# Side-chain changes in a minibinder against a SnoaL-like protein

Target, a SnoaL-like domain-containing protein from Pseudomonadota: MVTTEHLDAYLNAMGNRHVEGLEAYMADNVILSSPIVPVPFEGKELVFQIVSRLLETIDDFELKLLFRDGADFVAVFTIKFGDHIIDGMDHMHLDDMGFIDSMTVAWRPLASVVAVQQKLAPKLGGKPMQLVPLE

Starting binder, 92 residues: SKIKEKIKELLDYFVENYDEMTFNEQMRVILAIMNLVDEAAGIARAEAGDDDDEDAVDALIEAAQYLVANFGEDEEAYQDFLDALDAVDASQ

Predicted complex (target, then binder):
């Protein structure tokens, strides 16, 4: 049974929006598949910077549920950003030492994800986007 | 200043190598530039101590964000960023 010490600390730090030392819970080769951009972020230093910029942007992160199957975990959470409430799920995998080596994040609803994207993208050198109905 | 020179050096590296970089490599360099811009902004605010320099700092941050997001699409963005950087008093 893989230790959950690093996972529990990561989720607690997210809930407290405490960025200092957050990278210590990740494997050097961690991969983050974000809900916003299609190309995964690779490597502890980059993933730490991405998560740090996210925590600067949102108003709150609250863990709701944690499911486990072996070394795989799914955290169910909410994010608050202004008047938006995002429901999210994060599939996290732990390596043999218990460090997070994979995170795949899904968020809904789309309009709220776009609202966060608009504030977050400039911090990461990206363009803010908007939803426009087709015809 | 030393921090302004570091920013220009990284920006020159980014410009020269952009087409050969992967997405992850681009993100690493972009975040390094943005972190240095944030540091320069902090120095400028601490040295100025008034609101007049706040507009110049805000313009620098916006010019940096615009440049990295529109690189290759707006040929004036590079010079606009350099002008904004030169307008900020961040000695170190």

The target site combined a loop (Val37, Val39, Pro40, Phe41, Glu42), a helical face (Leu46, Gln49, Ile50, Arg53) and the segment from Pro122 to Lys127. The binder met it mainly with helix 2, joined by helix 3 and the following loop.

All structures and binding outcomes here were computed, not measured. Each mutant was built on and compared with the incumbent, the best design so far. Changed residues are always the binder's.

## Asn35Tyr

Asn35, in helix 2, hydrogen-bonded to target Gln49 and Arg53. The tyrosine mutant was predicted to bind far worse and was dropped. Tyr35 made no lasting contact, and binder Arg28 lost target Leu46. The ring was probably too large to reproduce the short amide's bonds.

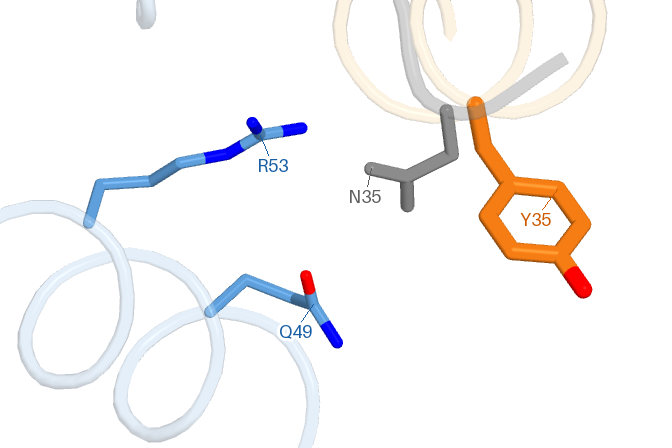
Asn35Tyr beside target Gln49 and Arg53, with the old side chain gray, the new one orange and target residues blue. In every panel, a dashed line is a polar contact in that particular model; the discussion ignores those that don't recur across predictions.

## Arg28Phe

Arg28, in helix 2, hydrogen-bonded to the target's Glu42 backbone and lay against Leu46. There was reason to expect weaker binding with phenylalanine, so arginine stayed. Phe28 only grazed target Glu45 and Leu46. Binder Phe23 gained target Val37, but that apparently could not offset the lost hydrogen bond.

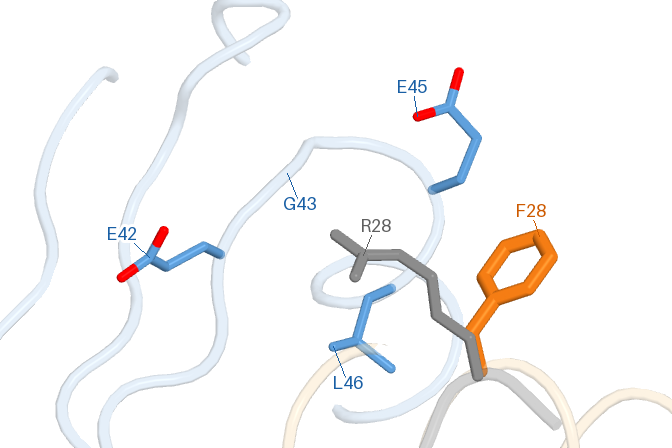
Arg28Phe with target Glu42, Glu45 and Leu46.

## Val15Asp and Ala77Gly

Neither Val15 (helix 1) nor Ala77 (helix 4) had a stable target contact. Predicted affinity stayed about level, and the incumbent stood. Both replacements remained off the interface, which probably explained the tolerance, although binder Leu31 lost target Leu124.

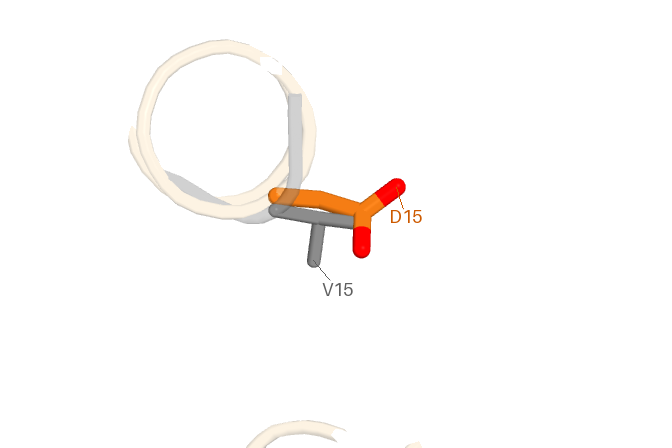
Val15Asp, with no target residue close enough to draw.

## Met27Ile, Asn35Trp and Asn70Gly

In helix 2, Met27 rested on target Phe41 and Leu46, while Asn35 bonded to Gln49 and Arg53. Asn70, in helix 3, brushed target Lys127. The computed call was a large loss, and the mutant was dropped. It could not be placed reliably on the target. Another bulky ring at 35 was a plausible cause, but was not isolated.

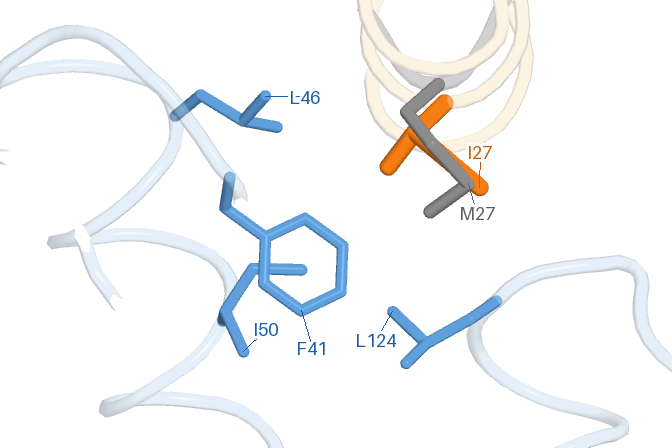
Met27Ile with target Phe41, Leu46, Ile50 and Leu124.

## Phe23Tyr, Ala40Leu and Tyr66Asn

Phe23, in helix 2, sat against target Val39 and Phe41; Ala40 (helix 2) and Tyr66 (helix 3) had no steady partners. The modelled interface bound worse, and the incumbent stood. Tyr23 kept those contacts, the other replacements made none, and binder Asn24 stopped packing against target Glu42. A hydroxyl may have suited this nonpolar patch poorly, though any of the changes could have contributed.

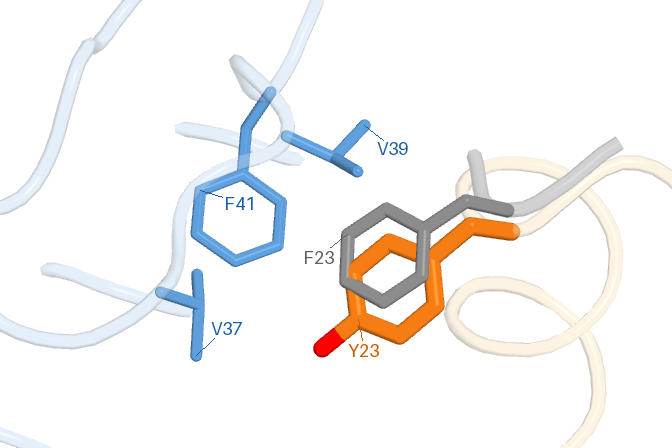
Phe23Tyr with target Val37, Val39 and Phe41.

## Gln65Ile

Gln65, in helix 3, leaned on target Pro122. Isoleucine was expected to weaken binding and was not kept. Ile65 touched the same proline, so the contacts did not explain the result.

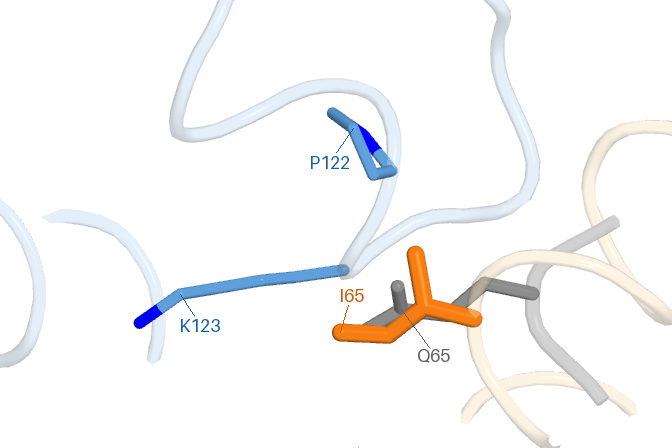
Gln65Ile with target Pro122 and Lys123.

## Met34Leu and Glu75Pro

Met34, in helix 2, grazed target Arg53 and Pro122; Glu75, in a loop, had no stable contact. Predicted affinity increased, and this mutant became the incumbent. Leu34 added light contact with target Lys123, Leu124 and Gly125, and binder Phe23 reached target Val37. Pro75 stayed off the interface. Leucine may have fitted better, but this pair alone could not assign credit.

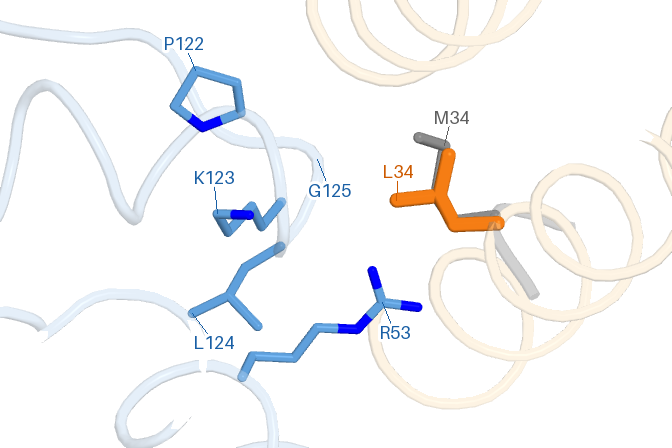
Met34Leu with target Arg53 and Pro122 to Gly125.

## Leu34Ile

Leu34 lightly touched target Arg53 and Pro122 to Gly125. The computed call for isoleucine was a loss, so leucine stayed. Ile34 brushed the same residues, but binder Phe23 lost target Val37. Branching next to the backbone, which suits helices less well, may have shifted how helix 2 sat.

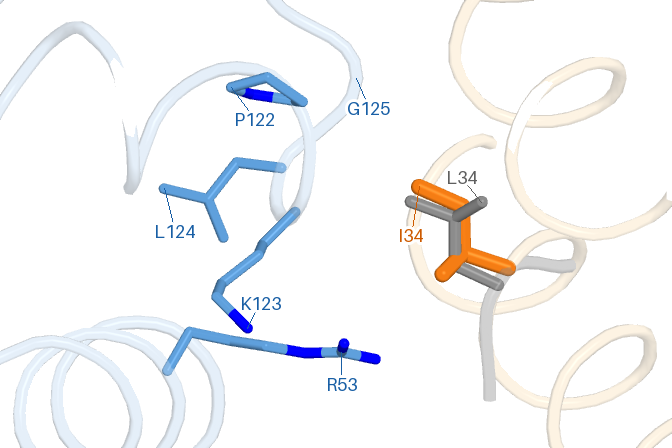
Leu34Ile with target Arg53 and Pro122 to Gly125.

## Phe23Tyr, Arg28Lys and Asn35Gln

Phe23 covered target Val37, Val39 and Phe41; Arg28 engaged the Glu42 backbone and Leu46; Asn35 bonded to Gln49 and Arg53. This mutant was predicted to bind worse and was dropped. Tyr23 lost Val37, Lys28 kept only Leu46, and Gln35 merely skimmed its partners. Binder Asn24 also stopped packing against target Glu42. Though conservative, these changes together seemed to spoil the interface's geometry.

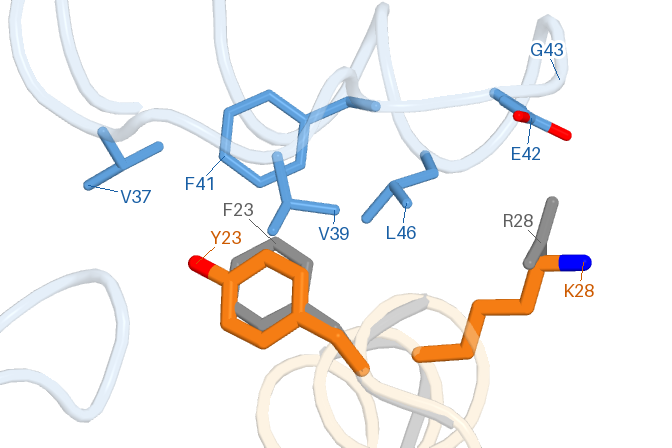
Phe23Tyr and Arg28Lys with target Val37, Val39, Phe41, Glu42 and Leu46.

## Leu31Tyr

Leu31, in helix 2, nestled against target Gln49 and Leu124. There was reason to expect much weaker binding with tyrosine, so leucine stayed. Tyr31 kept both partners and added packing and a hydrogen bond with target Arg53, while binder Arg28 lost target Leu46. The larger ring probably crowded the interface despite its new contacts.

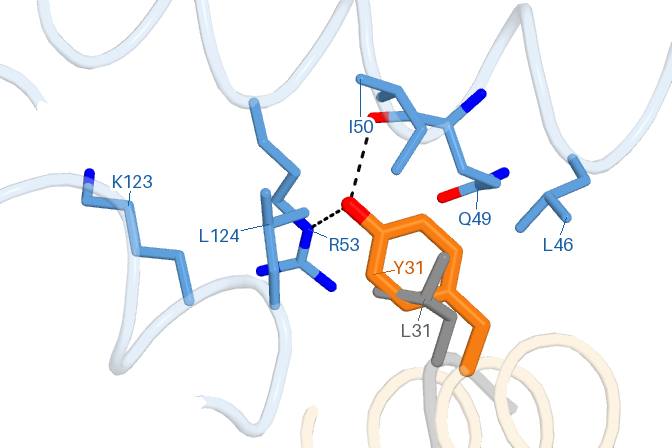
Leu31Tyr with target Leu46, Gln49, Ile50, Arg53 and Leu124.

## Pro75Glu

Pro75 had no steady target contact in its loop. With glutamate restored, predicted affinity stayed about the same, and the incumbent kept proline. Glu75 also found no partner. This pointed to Met34Leu as the source of the earlier gain.

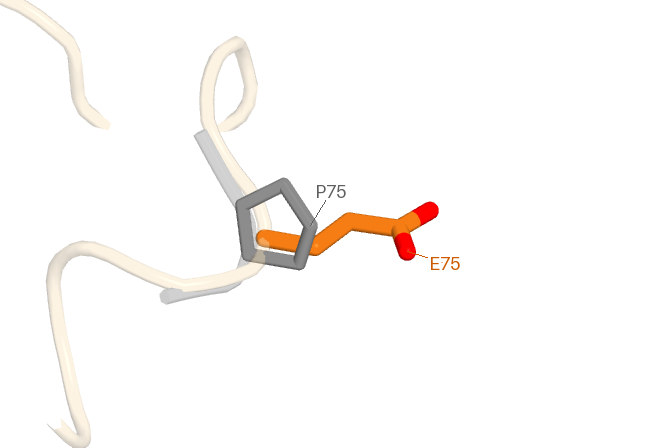
Pro75Glu, with no target residue near enough to show.

## Asn24Leu and Leu31Asn

Asn24, in helix 2, hydrogen-bonded to the backbone of target Pro40 and Glu42 and lay against Phe41, Glu42 and Leu46. Leu31 met target Gln49 and Leu124. The computed call was a large loss, and the pair was dropped. No dependable bound arrangement emerged. Leucine could not supply the side-chain hydrogen bonds, and asparagine offered little nonpolar surface; either might have been responsible.

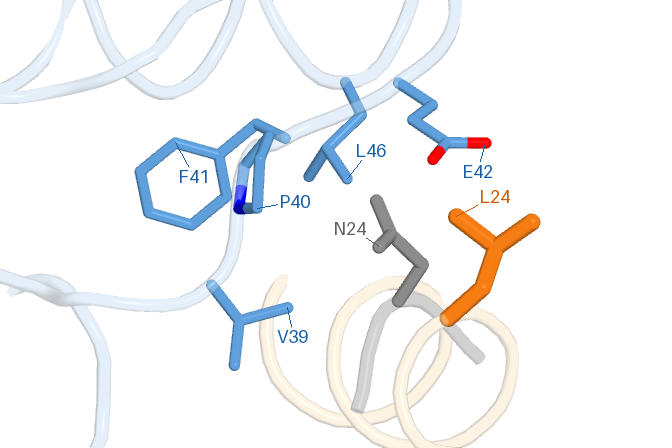
Asn24Leu, overlaid on the incumbent's pose, with target Val39 to Glu42 and Leu46.

## Arg28Pro, Ile30Ala and Leu34Arg

In helix 2, Arg28 held the target's Glu42 backbone and Leu46, Ile30 grazed Leu124 and Gly125, and Leu34 skimmed Arg53 and Pro122 to Gly125. The mutant was modelled as binding far worse and was dropped. Its position on the target was uncertain. Proline may have disrupted the helix, or Arg34 may have been repelled by target Arg53 and Lys123.

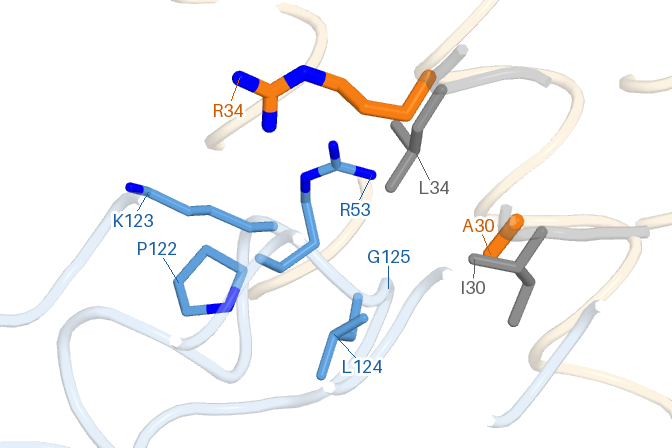
Leu34Arg and Ile30Ala with target Arg53 and Pro122 to Gly125.

## Phe23His and Leu31Glu

Phe23 lay over target Val37, Val39 and Phe41, and Leu31 against Gln49 and Leu124. Binding was expected to be much weaker, and the incumbent stood. The model gave no trustworthy placement. Both changes put polar groups against largely nonpolar surfaces, a likely cost that could not be divided between them.

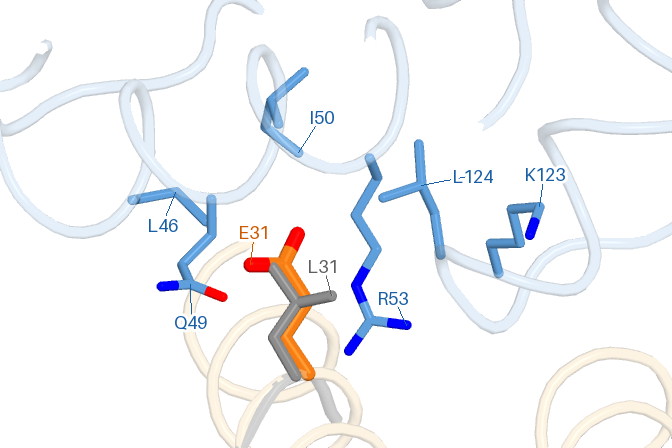
Leu31Glu, overlaid on the incumbent's pose, with target Leu46, Gln49, Ile50, Arg53 and Leu124.

## Ile30Lys

Ile30 made only glancing contact with target Leu124 and Gly125. With lysine, predicted affinity rose, and the mutant became the incumbent. Lys30 lay against Gly125 and hydrogen-bonded to its backbone. A long, flexible donor probably suited this exposed stretch of main chain, to which isoleucine's side chain could not bond.

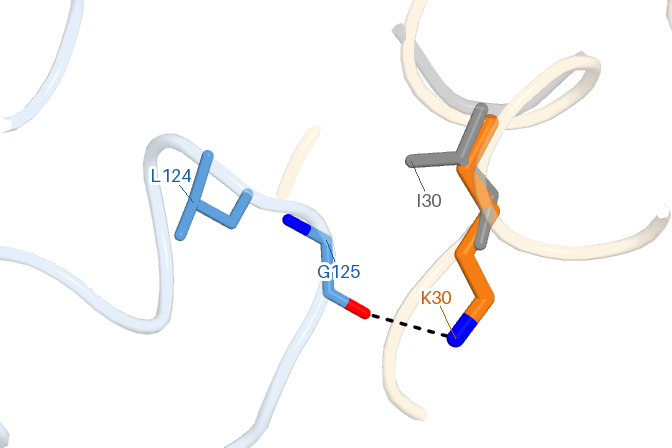
Ile30Lys with target Leu124 and Gly125.

## Met27Leu, Asp52Ala and Val68Leu

Met27 now contacted target Phe41, Leu46 and Leu124; Val68, in helix 3, rested on Gly125; Asp52, in a loop, had no stable partner. The computed call was a gain, and all three changes were carried forward.

Leu27 kept methionine's partners, Leu68 only brushed Gly125, and Ala52 stayed clear. Binder Leu34 settled against target Leu124, and binder Ala69 regained a backbone hydrogen bond to Gly125 and met Lys127, while Asn24 stopped packing against Glu42. A snugger fit around target Leu124 to Lys127 was plausible, but no single change could be credited.

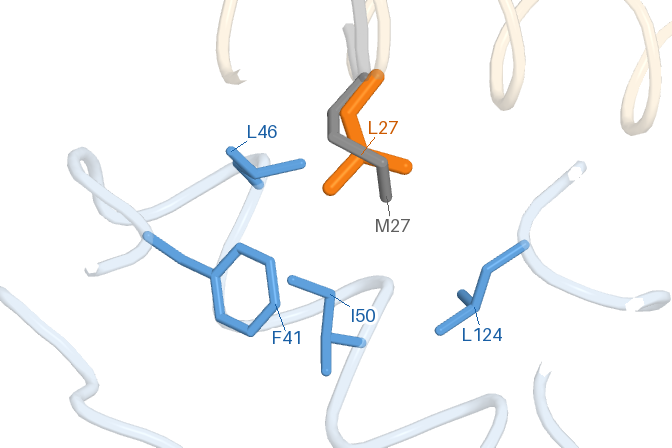
Met27Leu with target Phe41, Leu46, Ile50 and Leu124.

## Lys30Asn, Leu31Ile and Glu73Ser

Lys30 bonded to target Gly125, and Leu31 now touched Gln49, Arg53 and Leu124. Glu73, in a loop, formed a salt bridge with target Lys127. The mutant was predicted to bind worse and was dropped. Asn30 bonded to the backbone of both Leu124 and Gly125, but Ile31 lost Arg53, Ser73 lost the salt bridge, and binder Asn35 lost its bond to Gln49. Those losses probably outweighed the added bond.

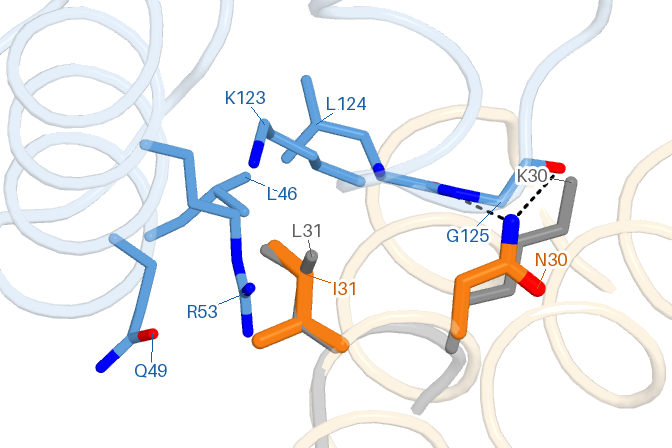
Leu31Ile and Lys30Asn with target Gln49, Arg53, Leu124 and Gly125.

## The final design

The best design carried Met27Leu, Ile30Lys, Met34Leu, Asp52Ala, Val68Leu and Glu75Pro. It was predicted to bind far better than the start, with a confidently modelled interface.

Final sequence: SKIKEKIKELLDYFVENYDEMTFNEQLRVKLAILNLVDEAAGIARAEAGDDADEDAVDALIEAAQYLLANFGEDPEAYQDFLDALDAVDASQ

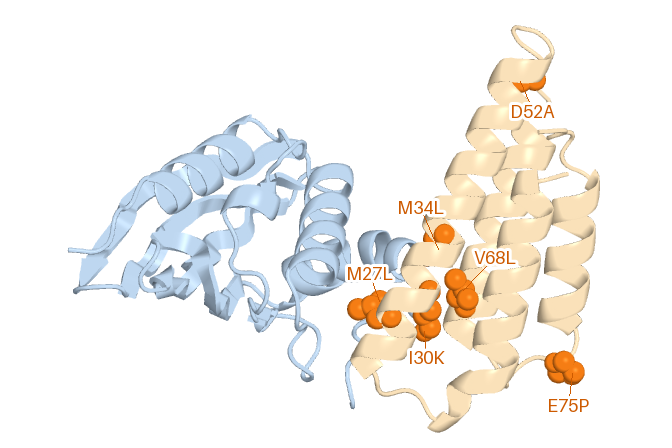
The final complex, with the target pale blue, the binder pale orange and side chains that differ from the start as orange spheres.

## What this target wants

The predictions favored a nonpolar strip along binder helix 2: Phe23 over target Val37, Val39 and Phe41, Leu27 against Phe41, Leu46 and Leu124, and Leu31 and Leu34 against Leu124.

Around that strip, they favored polar groups with the right reach: binder Asn24 and Arg28 for the target's backbone at Pro40 and Glu42, Lys30 for the Gly125 backbone, and Asn35 for Gln49 and Arg53. Beyond helix 2, the best design kept Gln65 on target Pro122, Ala69's backbone bond to Gly125, and Glu73 paired with Lys127.

The predictions disfavored aromatic rings at binder positions 28, 31 and 35, and isoleucine at 34 or 65. Polar residues in the nonpolar strip and proline in helix 2 also looked risky, though they appeared only in combined mutants. Fit seemed to matter more than simply adding contacts.